Mutating a minibinder against a phage gp6-like head-tail connector protein

The target was a phage gp6-like head-tail connector protein from Sphingobacteriaceae.

Target sequence: MTTKEILKLYKIEMIIEQVNGYKIKNFIGGGDMEPFFSLAYATADTVDEDVIPAIQHFLNGNIPPIDPDLGGIGALATIYSDAVRFHNPYNGEIEQTIPLEHFKIIALAWRDFLLH

Starting minibinder: SDEEDDELEERAERLARQLRSSSFSQNLEPAIDQFRALREEVRADEGGGPSPEERRRLRRMRQAMRRVLRMFEDQ

Predicted starting complex, target first:
């Protein structure tokens, strides 16, 4: 599937908002991915340094030396070899599961949006 | 400390008010509530204190909130 097709599948929009002198690049849709990217990983540097390397380690079949949990505010995700699972922060139950290949495409699209 | 976390909440609430009506603020407001709720749960724990998992989650929330606030302080 193309990047455009994946973004449409998850109903994701990447927009710029201008509010009270602030320019905000925001991630809309995708369920738990909305607060995850818009709050915790809202700069290209954080996507490049924290998100992409974690995804790539698991896609290559490696066991990364780092904590597989990502996020921290708005959404908490755990990366597995085949998927990302978003958890309810209060009871730990899985709220959403996304194929890891789809998650990589989305994260790269967001990174590209943040850069341009 | 509780004082540092109180300061983070106050700054985040102020930012949410400045960004009111934005879709960003619609995500930030529930996140502040989650942070406050987790702080209260950790504070109310009567046993041997919060679990290692609760401590990790609170640490991650605190760090992420600091990053959000810093993002707007540089604009």
């Amino acid at each position: 599937m193309t990047t455009k097709e994946i973004l449409k599948l998850y109903k994701i929009e990447m927009i710029i908002e201008q509010v009270n002198g602030y320019k905000i690049k925001n991630f809309i849709g995708g369920g738990d991915m909305e607060p995850f990217f818009s709050l915790a990983y809202a700069t290209a540097d954080t996507v490049d340094e924290d998100v992409i390397p974690a995804i790539q380690h698991f896609l290559n079949g490696n066991i990364p030396p780092i904590d597989p949990d990502l996020g921290g505010i708005g959404a908490l995700a755990t990366i597995y070899s085949d998927a990302v699972r978003f958890h309810n922060p209060y009871n730990g139950e899985i709220e959403q599961t996304i194929p890891l290949e789809h998650f990589k495409i989305i994260a790269l699209a967001w990174r590209d949006f943040l850069l341009h | 400390s509780d004082e540092e976390d109180d300061e983070l909440e106050e700054r985040a609430e102020r930012l949410a008010r400045q960004l009111r009506s934005s879709s960003f603020s619609q995500n930030l407001e529930p996140a502040i509530d989650q942070f406050r709720a987790l702080r209260e749960e950790v504070r109310a724990d009567e046993g041997g204190g919060p679990s290692p998992e609760e401590r990790r989650r609170l640490r991650r929330m605190r760090q992420a909130m600091r990053r959000v606030l810093r993002m707007f302080e540089d604009q």

All structures were computed, and each mutation's effect was inferred from the predicted interface rather than measured.

Design 1. In our computational screen, R57K with M65V was predicted to leave binding unchanged. In the binder's third helix, R57 had hydrogen-bonded to the backbone of target P89, and M65 had rested against target I73. The shorter replacements only grazed those residues, apparently at little cost. The starting design remained the current lead.

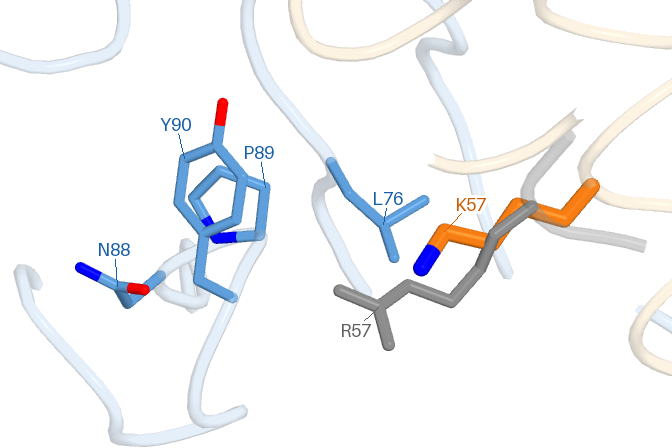
R57K near target P89 and Y90, with the old side chain gray, the new one orange and target residues blue. Each close-up shows one of several predicted models, with close polar atoms joined by dashes; the text goes by what most predictions agree on, which may be fewer bonds.

Design 2. The model suggested that M61K with R67K left affinity about where it was. K61 replaced a packing contact on target G72 with a hydrogen bond to its backbone, while K67 lost the arginine's bond to the target A40 backbone. Gain and loss may have cancelled, and neither mutation was kept.

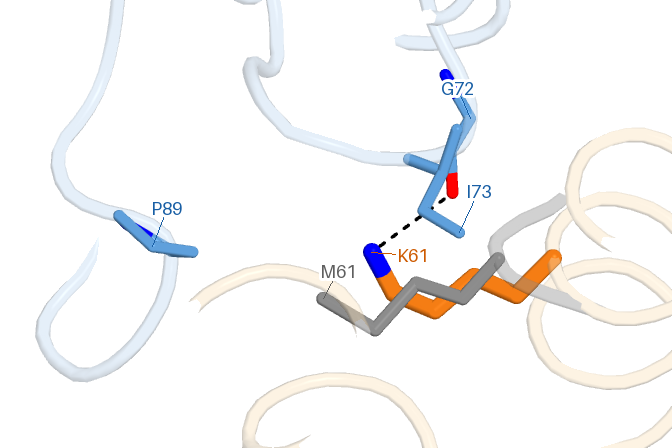
M61K beside target G72, I73 and P89.

Design 3. The L19V/A37D variant was predicted to bind more tightly than the starting design. In the first helix, valine covered the same target residues as leucine: V19, Y22 and I24. In the second, D37 kept alanine's contact with target Y90 and added a hydrogen bond, as suits a carboxylate beside a tyrosine. That bond was a plausible source of the gain, though neither mutation was tested alone. This became the current lead.

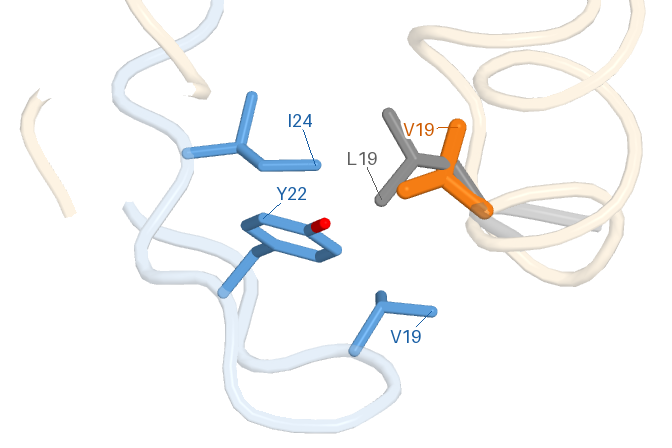
L19V against target V19, Y22 and I24.

Design 4. Our calculations indicated that F72L with Q75N disfavored complex formation. Near the binder's C-terminus, F72 had spanned target Y22 and I24, but leucine reached only Y22. N75 lost the glutamine's contact with Y22 and its hydrogen bond to the target K23 backbone. Both replacements were probably too short, and both were dropped.

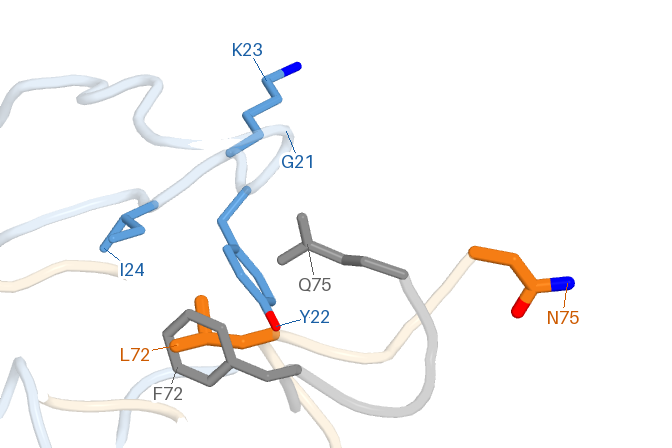
F72L and Q75N near target Y22, K23 and I24.

Design 5. S22N with D37A was predicted to weaken binding. Binder loop residue S22 had lightly brushed target E17, V19 and I24, whereas asparagine made no lasting contact, and neighboring S23 lost its hydrogen bonding to E17. Reverting D37 also removed the bond to target Y90. Either mutation could have been responsible, and the current lead stood.

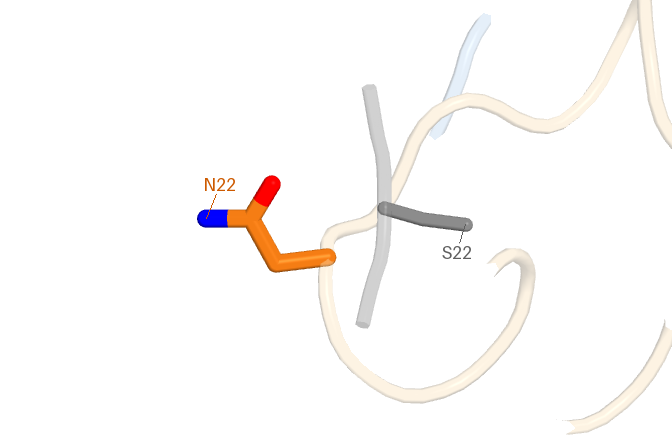
S22N, with the old binder laid onto the new pose and no target residue close enough to draw.

Design 6. The model suggested that Q75S lowered affinity. Serine at the binder's tail held neither target Y22 nor the K23 backbone. As a lone mutation, it pointed directly to the value of glutamine's reach, so Q75 stayed.

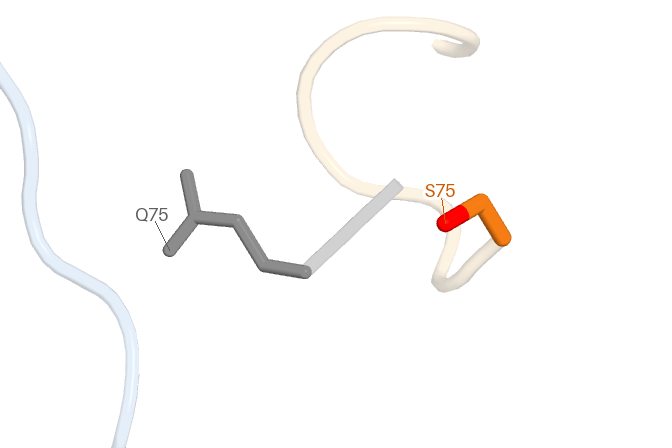
Q75S, with the old binder superposed on the new pose and no target residue near enough to show.

Design 7. The L28I/M61L variant was expected to bind less tightly than the current lead. I28 still met target L39, and L61 added target I73 to the existing G72 contact, but binder V19 slipped off target Y22. The branched side chains may have shifted the helices, although the local contacts did not explain the decline. The pair was discarded.

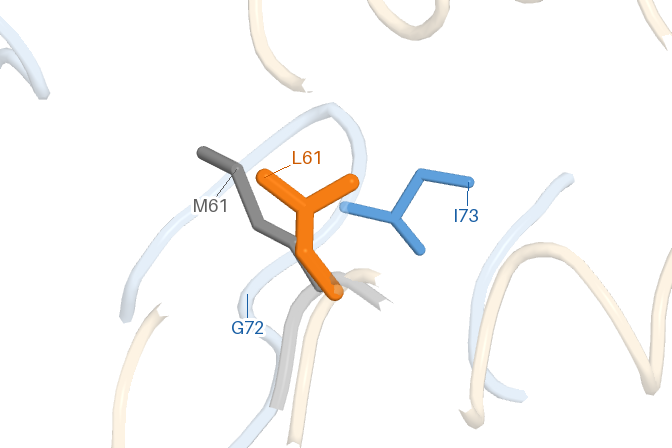
M61L beside target G72 and I73.

Design 8. Our calculations indicated that Q18A was roughly neutral toward complex formation. Alanine gave up this first-helix residue's packing and hydrogen bond with target Y22 but kept its backbone bond to target N20. The side chain therefore seemed dispensable, though a new salt bridge from binder R56 to target D67 may have compensated. The current lead was unchanged.

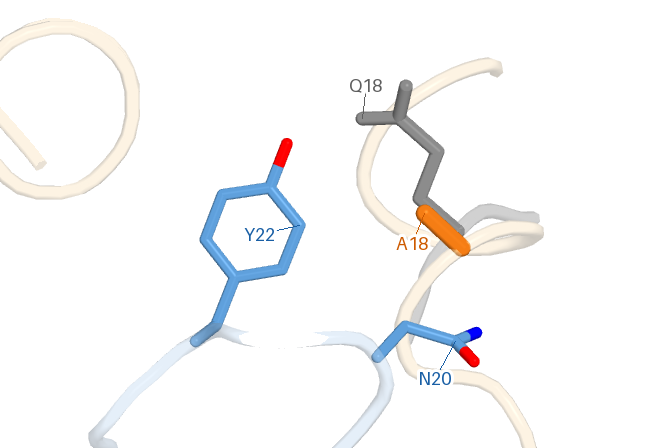
Q18A near target N20 and Y22.

Design 9. In our screen, S22M with M61L was predicted to weaken binding greatly. Methionine pressed against target E17, V19 and I24, and L61 again reached target I73. Elsewhere, however, binder V19 left target I24, binder L28 left target L39, and binder R57 lost its bond to target P89. Extra bulk in the loop may have levered the binder out of position. Neither mutation was kept.

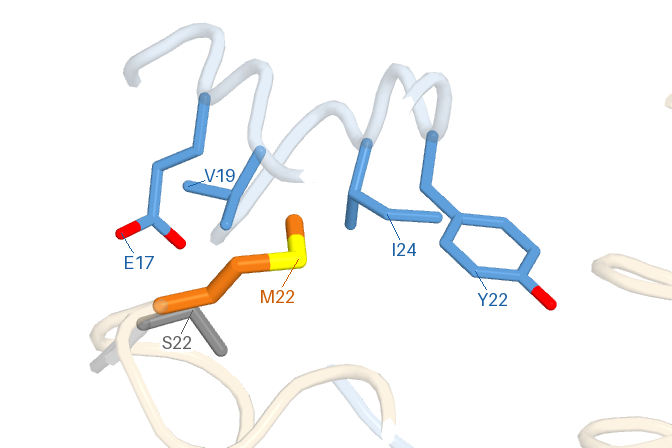
S22M against target E17, V19, Y22 and I24.

Design 10. The model suggested that F24L with V68I left affinity essentially as it was. In the second helix, L24 kept target I24 but lost the ring's contacts with target N26 and L39, while I68 sat on L39 as valine had. This greasy patch seemed to tolerate some variation among hydrophobic side chains. The current lead was retained.

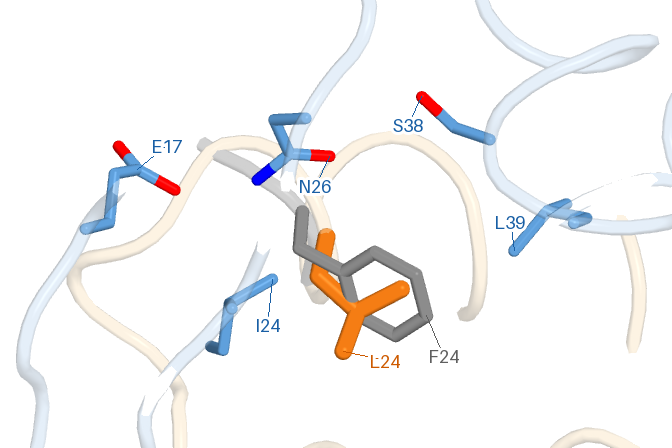
F24L among target I24, N26 and L39.

Design 11. Taken alone, the A64S variant was predicted to bind more tightly than the current lead. Alanine in the third helix had simply touched target I73. Serine kept that contact, reached target G72 and hydrogen-bonded to the I73 backbone. A small hydroxyl probably suited this loop because it could satisfy a backbone group without crowding. A64S was carried forward.

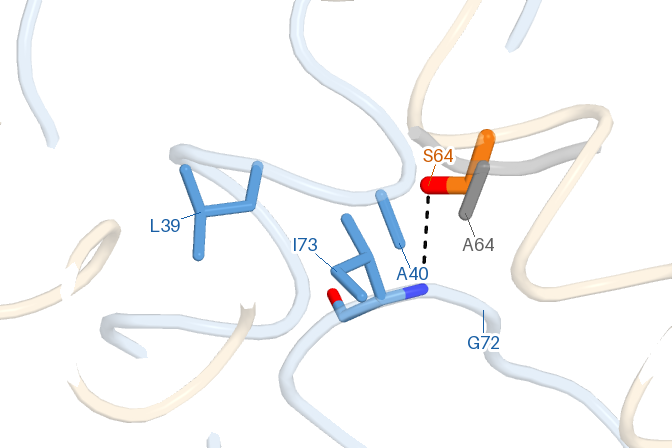
A64S near target L39, A40, G72 and I73.

Design 12. Our calculations indicated that S23P with R56K favored complex formation. P23 traded serine's hydrogen bonds to target E17 and N26 for packing on target I28, and binder S22 took over bonding to E17. Proline is often comfortable at the start of a helix, as here. K56 formed salt bridges with target D67 and D69, where R56 had made no persistent contact in the current lead. Either mutation could have helped, and both were adopted.

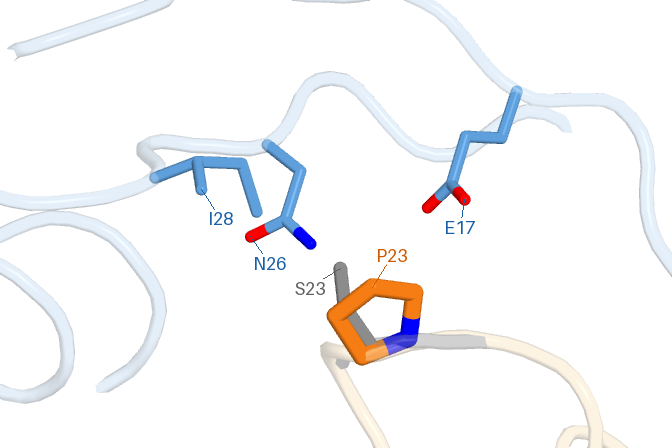
S23P near target E17, N26 and I28.

Design 13. S22N with Q75S was predicted to weaken binding sharply. N22 kept the bond to target E17 and added contact with target V19, but binder Q18 and V19 came away from target Y22. S75 still touched Y22 yet lost target K23. Q75S had already been unfavorable alone, and the larger loop residue may have compounded the loss. Both were rejected.

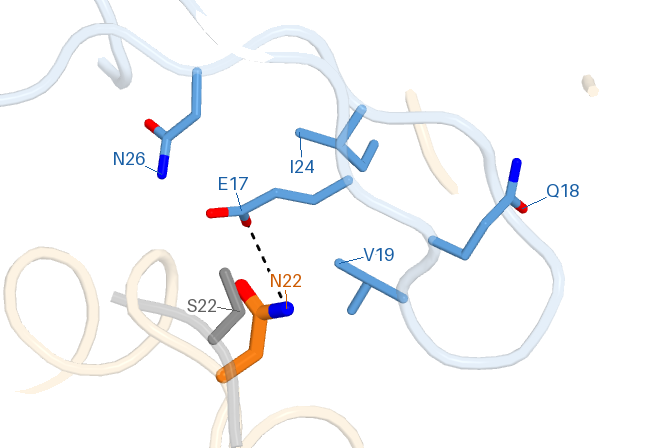
S22N beside target E17, V19, I24 and N26.

Design 14. The model suggested that R60Q with D74P reduced affinity. R60 had formed a salt bridge with target D67 and bonded to the D69 backbone, whereas neutral glutamine only skimmed that acidic loop. Position 74 had no lasting target contact before or after, but proline may have distorted the end of the third helix, since binder Q75 lost contact with target Y22 and its bond to K23. The current lead stood.

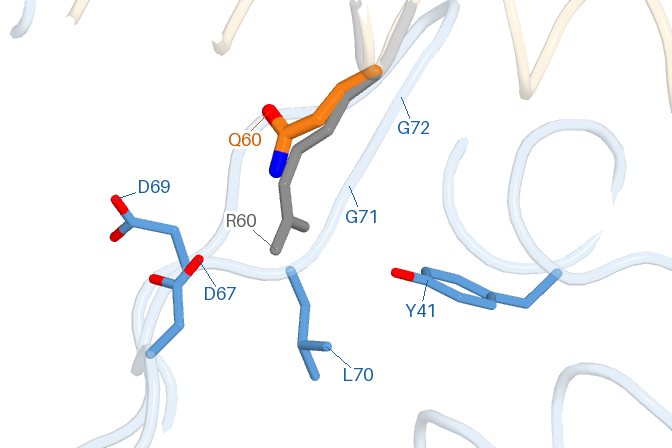
R60Q near target D67, D69, G71 and G72.

Design 15. The S22N/F72K variant was predicted to bind far less tightly than the current lead. N22 hydrogen-bonded to target N26 as well as E17, while K72 kept target Y22 but lost I24. Putting a charge on that hydrophobic surface was probably costly, though S22N could have contributed. Neither was carried forward.

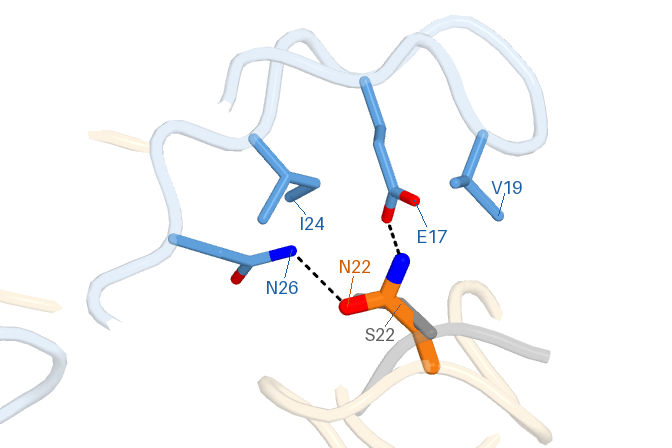
S22N near target E17, V19, I24 and N26.

Design 16. Our calculations indicated that Q34V with Q63K was about neutral toward complex formation. In the second helix, valine lay against target P89 and Y90 as glutamine had, and position 63 stayed out of the interface. With little altered at either site, the current lead was retained.

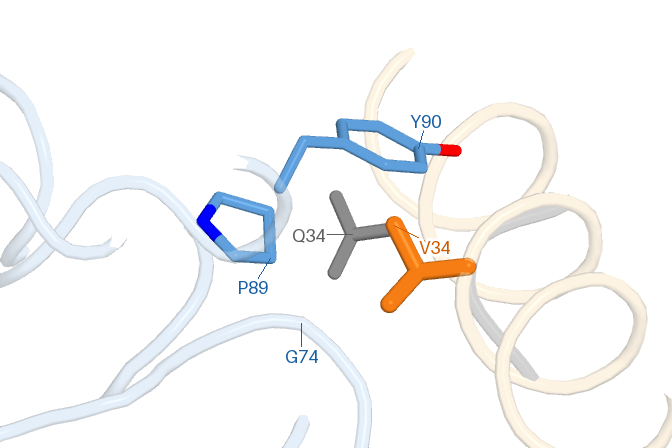
Q34V beside target G74, P89 and Y90.

The best overall was design 12, carrying L19V, S23P, A37D, R56K and A64S. It was predicted to bind far better than the starting design.

Final sequence: SDEEDDELEERAERLARQVRSSPFSQNLEPAIDQFRDLREEVRADEGGGPSPEERKRLRRMRQSMRRVLRMFEDQ

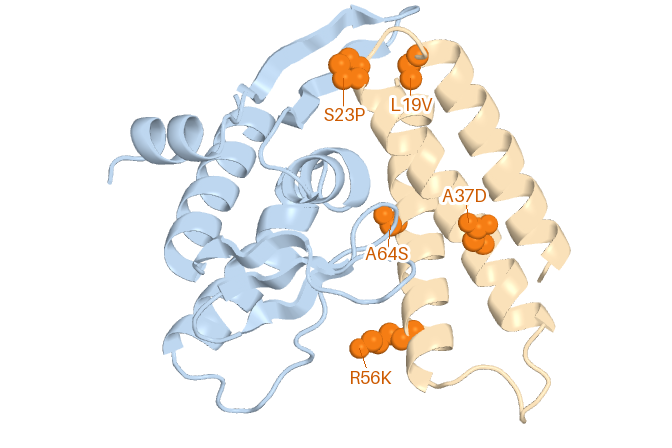
The final complex, with the target pale blue, the binder pale orange and side chains that differ from the start as orange spheres.

The predictions favored hydrophobic cover for the target's V19, Y22, I24 and L39, supplied by binder V19, F24, L28, V68 and F72. They also favored polar groups that reached the target's backbone. Q75 bonding to target K23 and S64 bonding to target I73 had the clearest support, each from a single mutation. Evidence from paired mutations favored positive charges at binder 56 and 60 facing target D67 and D69, aspartate at 37 beside target Y90, and proline at 23 against target I28.

Binder positions 18, 24, 34, 57, 63, 65, 67 and 68 tolerated the replacements tried. The predictions argued against shortening Q75 and, less directly, against enlarging S22, replacing the F72 ring, neutralizing R60, or placing leucine at 61 or proline at 74. Extra contacts at a mutated residue were not enough in these models, as several such designs fared worse while losing contacts elsewhere.